# Side-chain substitutions in a minibinder of uracil-DNA glycosylase

The target was uracil-DNA glycosylase from Escherichia coli.

Target sequence: ANELTWHDVLAEEKQQPYFLNTLQTVASERQSGVTIYPPQKDVFNAFRFTELGDVKVVILGQDPYHGPGQAHGLAFSVRPGIAIPPSLLNMYKELENTIPGFTRPNHGYLESWARQGVLLLNTVLTVRAGQAHSHASLGWETFTDKVISLINQHREGVVFLLWGSHAQKKGAIIDKQRHHVLKAPHPSPLSAHRGFFGCNHFVLANQWLEQRGETPIDWMPVLPAESE

Starting binder sequence: SKIDELLEYLIERDLRPVAEELRELVRGGDRGAIEMYFQELVDHTIFEYGEDMLRVIRELAERFKAATEDEGLAEHLERLLRRIRRAR

Predicted structure:
């Protein structure tokens, strides 16, 4: 059987005026000398690393990190050599406490999760340097609402990890009978101790995948091989 | 010390985990890690919290800026404080 791809299911949406206007606004800002993160080539990395048919787990972020060299198109992830974000450190602490053998890595680069089927999706895909949420009013959230809807419609048995009120609102449309929806407070330092720690979501996601006969996620993030 | 006073300020406001994390970051001396920590605190506060938490995080940033001898970190914190002011 033919497997649907992001190209197949998003082709019509990418022709919509709101999406084209979003892309044009971002391009115009870059041309005017405003630094926009992530770099253009990385904006859609979540989709490049994790195809629709390969999605096993969805983790939602809000918008890209807005500092130099940080964002590369995957939620919560930063490039090698960049300080690990505090929310990601808290995710590592939960993993360390719940996955035997997990040792806290010295980097925050999560490509290896994405290549295993973890869709690390920010709901807003660009940001002006130094200005968090600066592109929240563009059409990105309409686009990523559609992405979530398409996963809900075309897939079955996907685990959605919805951390914090914004992610939980975005995920309200997910059919809980078709998919496994797990909710917790956001892993940020401000909220992690109010229920993110102890939520056990990384273990629960793998239990769900195994119950469905799917290969679980190896949550130990590894850097890509040199020359790859 | 000024840092010890800052940590007590956080503990009094039910933010002991933040105080403990900042203590460890300061001991480690990694400016980038401290900058990222404040960046996420400010960003999350602006996006998800109301005036009470904004006030606490503003005071935290102001006190840390006043306590540090690292000029680059102080400038980073000043930029974050400007963002808090604009968010209101």

However plausible, all structures and binding effects described here were computed, not measured.

## Trial 1: V18F, Y37F and I57Y

In the binder, Val18 (helix 2) and Tyr37 (helix 3) rested on target Pro189, Tyr37 also met target Pro86, and Ile57 (helix 4) grazed target Leu190. In the triple variant, predicted binding was far weaker than in the starting sequence, which remained the parent.

Phe18 spread over target Pro189, Leu190 and His193, but Phe37 lost Pro86 and Tyr57 found no lasting partner. Hydrogen bonds to target His66 and Gln70 also disappeared. These losses probably outweighed the gains, although no single substitution could be blamed.

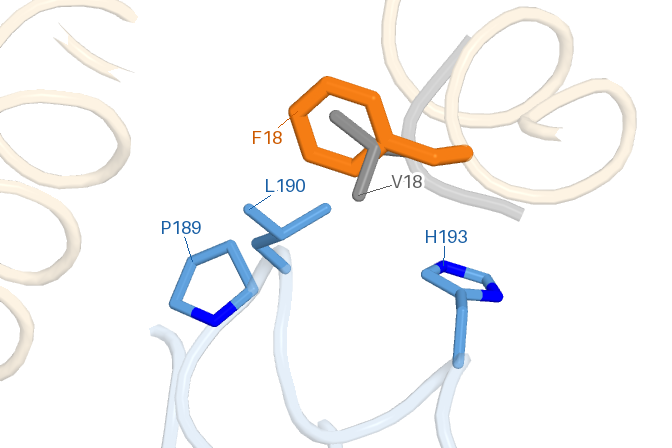
V18F beside target Pro189, Leu190 and His193, with the old binder overlaid on the new pose (old side chain gray, new orange, target blue). Only one of the repeated predictions is pictured each time, with dashes for its possible hydrogen bonds; the text follows the consensus of the predictions, so the two can differ.

## Trial 2: M36F and Y49E

Binder Met36, in helix 3, lay against target Gln70 and Pro85, and binder loop residue Tyr49 against target Leu190. Swapping in M36F and Y49E was predicted to give a slightly stronger binder, and both were carried forward.

Phe36 covered a broader target patch, adding Tyr65, Val78, Ala83, Ile84 and Pro86. Glu49 formed a salt bridge with target Arg194, while binder Met53 settled on Leu190. Either nonpolar burial or charge pairing could have supplied the gain.

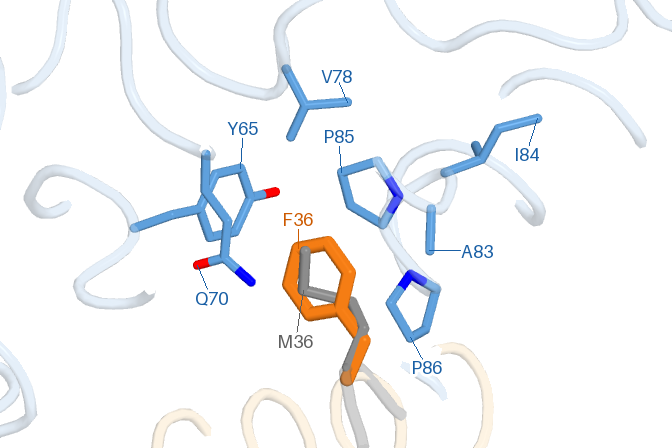
M36F among target Tyr65, Gln70, Val78 and Ala83 to Pro86.

## Trial 3: F36I and R83E

Binder Phe36 occupied that patch, while Arg83, in helix 5, only brushed target His66, Gly130 and Ala132. The computed verdict on F36I with R83E was roughly steady binding, and the parent sequence was kept.

Ile36 reached only target Pro85 and Pro86, and Glu83 stayed at the fringe. New binder contacts with target Pro189 may have offset the lost packing.

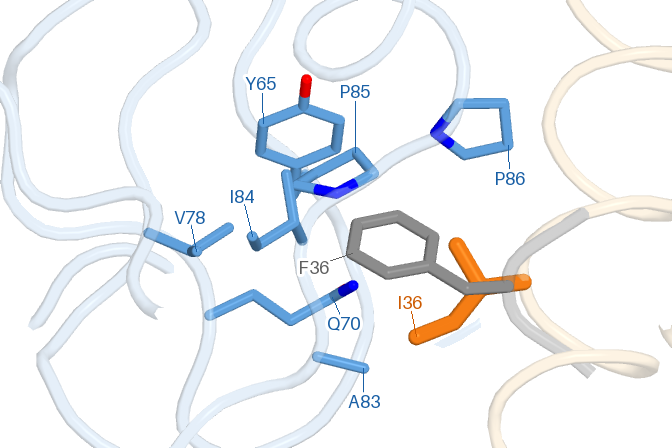
F36I facing target Tyr65, Gln70, Pro85 and Pro86.

## Trial 4: R83M

This substitution changed only the binder's loosely engaged Arg83. In the R83M variant, the modelled association was stronger, and it became the parent sequence.

Met83 nestled against target His66, Gln131 and Ala132. A flexible, uncharged side chain probably suited these loops because it could lie against them without the cost of stripping water from a charge.

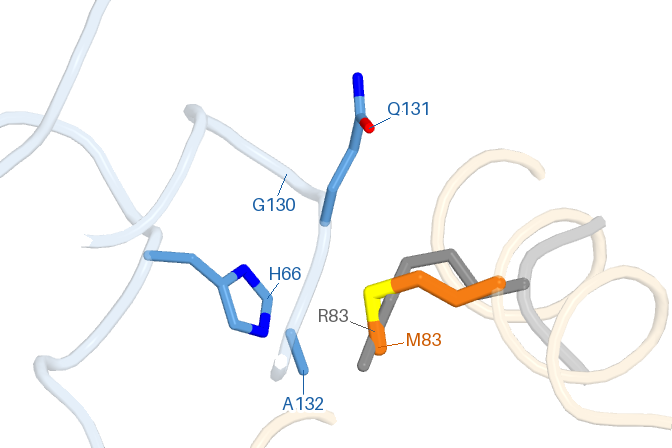
R83M beside target His66, Gly130, Gln131 and Ala132.

## Trial 5: F36Y

F36Y added a hydroxyl to the binder ring lying between target Tyr65 and Pro86. The exchange was expected to leave an about equally good binder, and it was not adopted.

Tyr36 hydrogen-bonded to target Gln70 and the Ala83 backbone but no longer packed against Tyr65 or Val78, and binder Gln39 lost its own bond to Gln70. The gains and losses apparently cancelled.

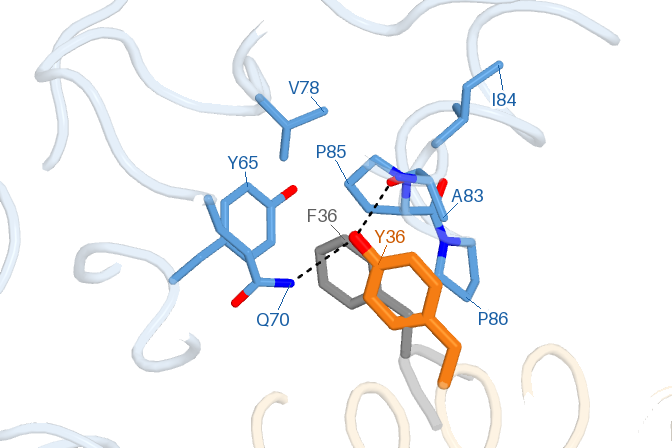
F36Y among target Tyr65, Gln70, Val78 and Ala83 to Pro86.

## Trial 6: M53I

Met53, in binder helix 4, leaned on target Leu190. For M53I, the predicted verdict was worsened binding, so methionine stayed.

Ile53 made only glancing contact with that leucine. Although similarly hydrophobic, the shorter, branched side chain probably lacked the necessary reach.

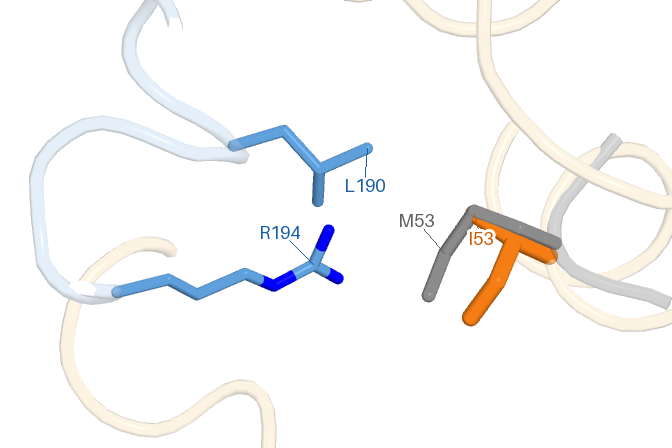
M53I near target Leu190 and Arg194.

## Trial 7: F36M, Q39M and E49Y

Binder Phe36 covered the patch around target Pro85, and Glu49 paired with target Arg194. Binder Gln39, in helix 3, touched target His66 and hydrogen-bonded to Gln70. With all three replaced, computed binding was weaker than in the parent sequence, which was retained.

Met36 covered less of the patch, and Met39 packed against target Tyr65, His66 and Gln70 without the hydrogen bond. Tyr49 traded the salt bridge for target Leu190, which binder Met53 released. Any of these losses could have contributed.

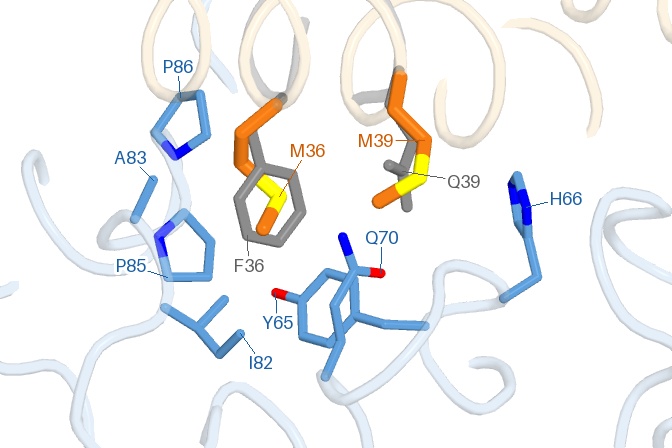
F36M and Q39M near target Tyr65, His66, Gln70 and Pro85.

## Trial 8: H44N and M53Y

His44, in binder helix 3, sat against target His186, Ser188 and Leu190, sharing the leucine with binder Met53. Introducing H44N and M53Y gave a weaker predicted binder, and neither was kept.

Asn44 retained only Ser188, while Tyr53 left Leu190 to hydrogen-bond with target Arg194. Binder Glu48 also lost hydrogen bonds to target Ser165 and His166. Uncovering Leu190 was a plausible part of the cost.

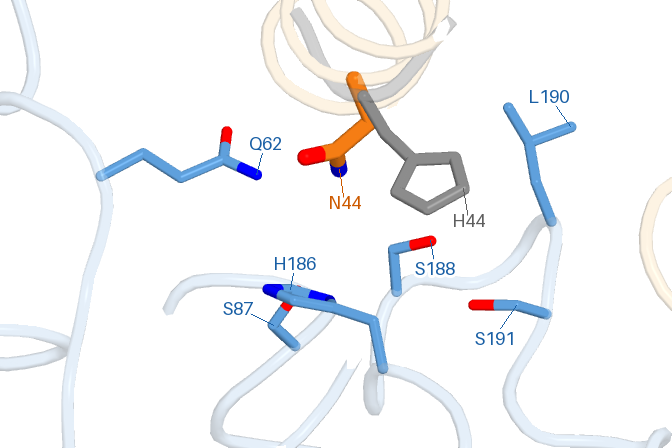
H44N near target His186, Ser188, Leu190 and Ser191.

## Trial 9: V18L

Binder Val18 now only skimmed target Pro189 and Leu190. The modelled verdict on V18L was essentially unchanged binding, and valine was retained.

The longer Leu18 packed against Pro189, but this contact was apparently too minor to matter.

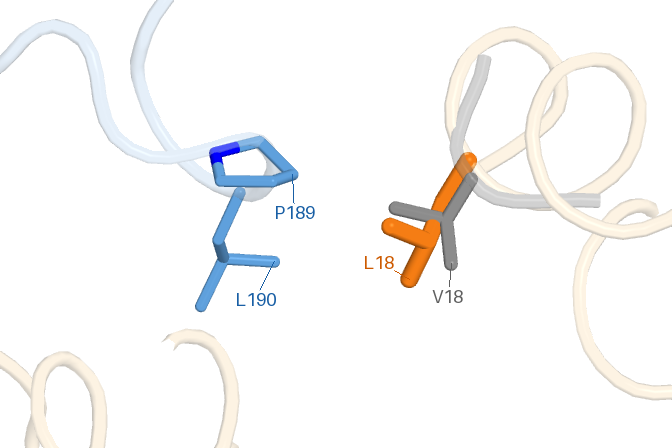
V18L beside target Pro189 and Leu190.

## Trial 10: F36M, H44Q and I46D

Along binder helix 3, Phe36 covered the target's Pro85 patch, His44 met its Ser188 loop, and Ile46 touched its His133. In the triple variant, predicted binding was far weaker, and the parent sequence stood.

The binder shifted on the target. Met36 held only target Pro85 and Pro86, Gln44 hydrogen-bonded to target His186 and Ser188 but left Leu190, and Asp46 hydrogen-bonded to target Ser165. The new polar contacts probably could not repay the lost packing and the cost of bringing a charge into the interface.

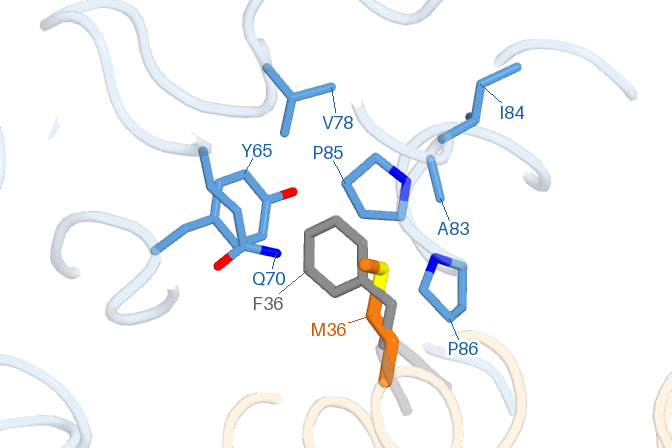
F36M facing target Tyr65, Gln70, Pro85 and Pro86.

## Trial 11: F36V

Here only binder Phe36, with its broad footprint around target Pro85, was replaced. Swapping in F36V was predicted to leave a far weaker binder, so phenylalanine stayed.

Val36 touched Pro85 alone and was probably too short to span the patch. Isoleucine, only slightly larger, had been tolerated, but it had also reached target Pro86 and had come with a second substitution.

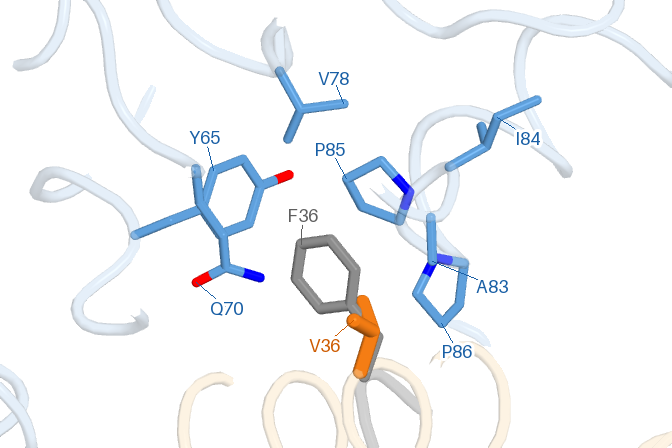
F36V among target Tyr65, Gln70, Val78 and Ala83 to Pro86.

## Trial 12: F36M and F47I

Binder Phe36 lay on the same patch, while Phe47, farther along helix 3, met target Gln62 and His133. The computed verdict on F36M with F47I was little change in binding, and neither was carried forward.

Met36 kept target Tyr65, Gln70 and Pro85, while Ile47 preserved the old ring's partners and added target His166. An aromatic ring therefore seemed dispensable at both positions, although opposing effects may have been masked.

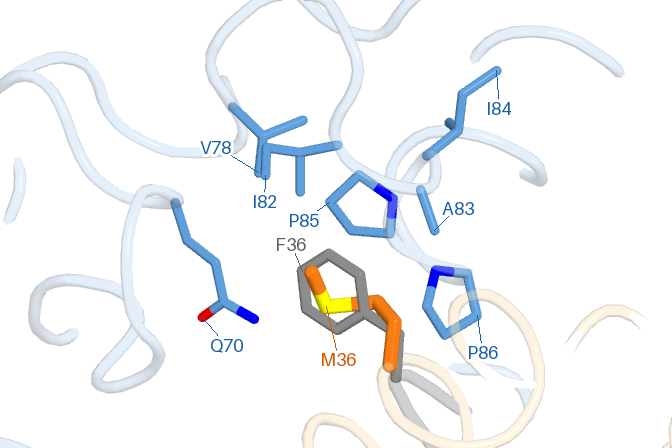
F36M near target Gln70, Val78 and Ile82 to Pro86.

## Trial 13: F36M, H44Q and F47R

The same binder phenylalanines were replaced, along with His44, which lay on target His186, Ser188 and Leu190. In this variant, modelled binding was weaker than in the parent sequence, which was kept.

Arg47 formed a salt bridge with target Asp63 and a hydrogen bond with His133. However, Met36 held only target Ala83, Pro85 and Pro86, Gln44 again missed Leu190, and binder Glu40 lost target Tyr65. The added charge pair apparently did not compensate.

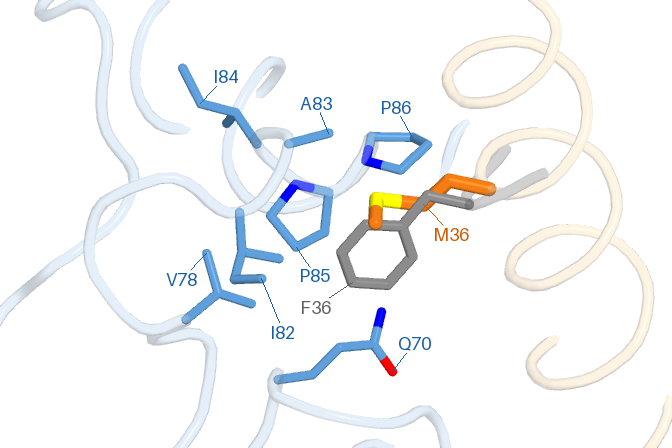
F36M beside target Gln70, Ala83, Pro85 and Pro86.

## Trial 14: P17E, F47H and R86N

Binder Pro17 (helix 2) touched target His193, Phe47 met target Gln62 and His133, and Arg86 (helix 5) grazed target Gln131. The three substitutions were expected to leave a comparable binder and were not adopted.

Glu17 still touched His193, His47 lost Gln62 but hydrogen-bonded to His133, and Asn86 had no persistent contact. Preserving the contacts with both target histidines may have been enough.

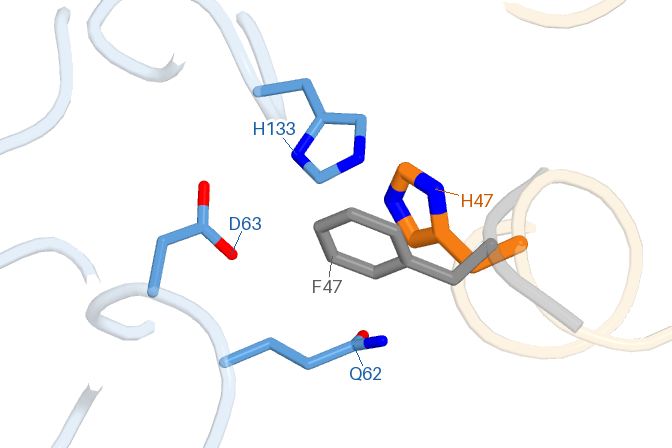
F47H beside target Gln62, Asp63 and His133.

## Trial 15: R31I, G32A and T45A

In binder helix 3, Arg31 had no stable target partner, while Gly32 and Thr45 lightly brushed target Ala83 and Leu190, respectively. The predicted verdict on the three substitutions was slightly improved binding, and all were kept.

The new residues engaged the target no more than the old, so their own contacts did not explain the gain. Nearby, binder Leu41 reached target Pro189 and His44 hydrogen-bonded to target Ser191. Alanine's preference for helices may have steadied this segment.

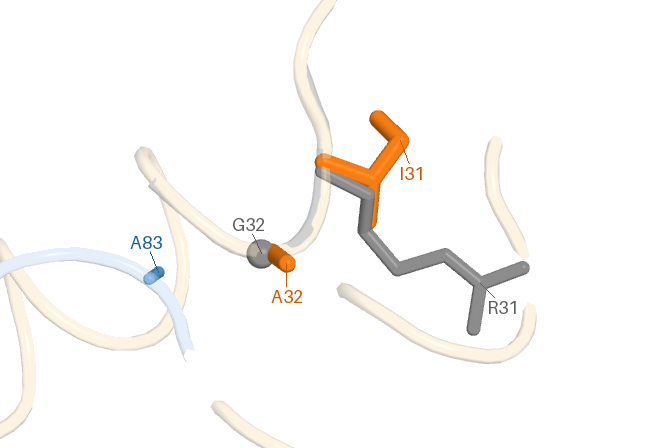
G32A and R31I shown with target Ala83.

## The resulting design and what the target favored

The best design combined R31I, G32A, M36F, T45A, Y49E and R83M, and was predicted to bind far better than the starting sequence.

Final binder sequence: SKIDELLEYLIERDLRPVAEELRELVRGGDIAAIEFYFQELVDHAIFEEGEDMLRVIRELAERFKAATEDEGLAEHLERLLRMIRRAR

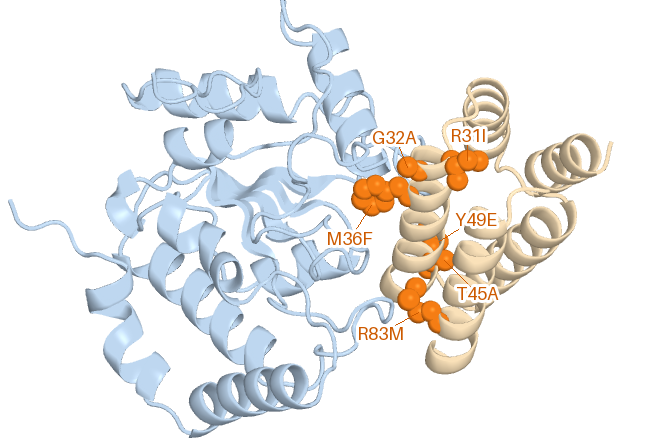
The final complex, with the target pale blue, the binder pale orange and side chains differing from the start as orange spheres.

Binder helix 3 carried most of the modelled interface. Its Gln39, Glu40, Asp43 and Glu48 hydrogen-bonded to target Gln70, Ser87, His66 and Ser165, respectively, although the three acids were never varied. Its Tyr37 and Leu41 packed against target Pro189.

At binder position 36, the predictions favored a large, mostly nonpolar side chain: phenylalanine or tyrosine, with isoleucine or methionine tolerated in some combinations. They favored methionine at 53 to reach target Leu190, and at 83 to lie against target His66, Gln131 and Ala132. Support for binder His44, for Glu49 opposite target Arg194, and for alanines at 32 and 45 came only from combined substitutions. Binder position 47 appeared more permissive.

The predictions disfavored valine at binder position 36 and substitutions that withdrew His44 or Met53 from target Leu190. New hydrogen bonds or salt bridges brought no net predicted benefit when that packing was lost.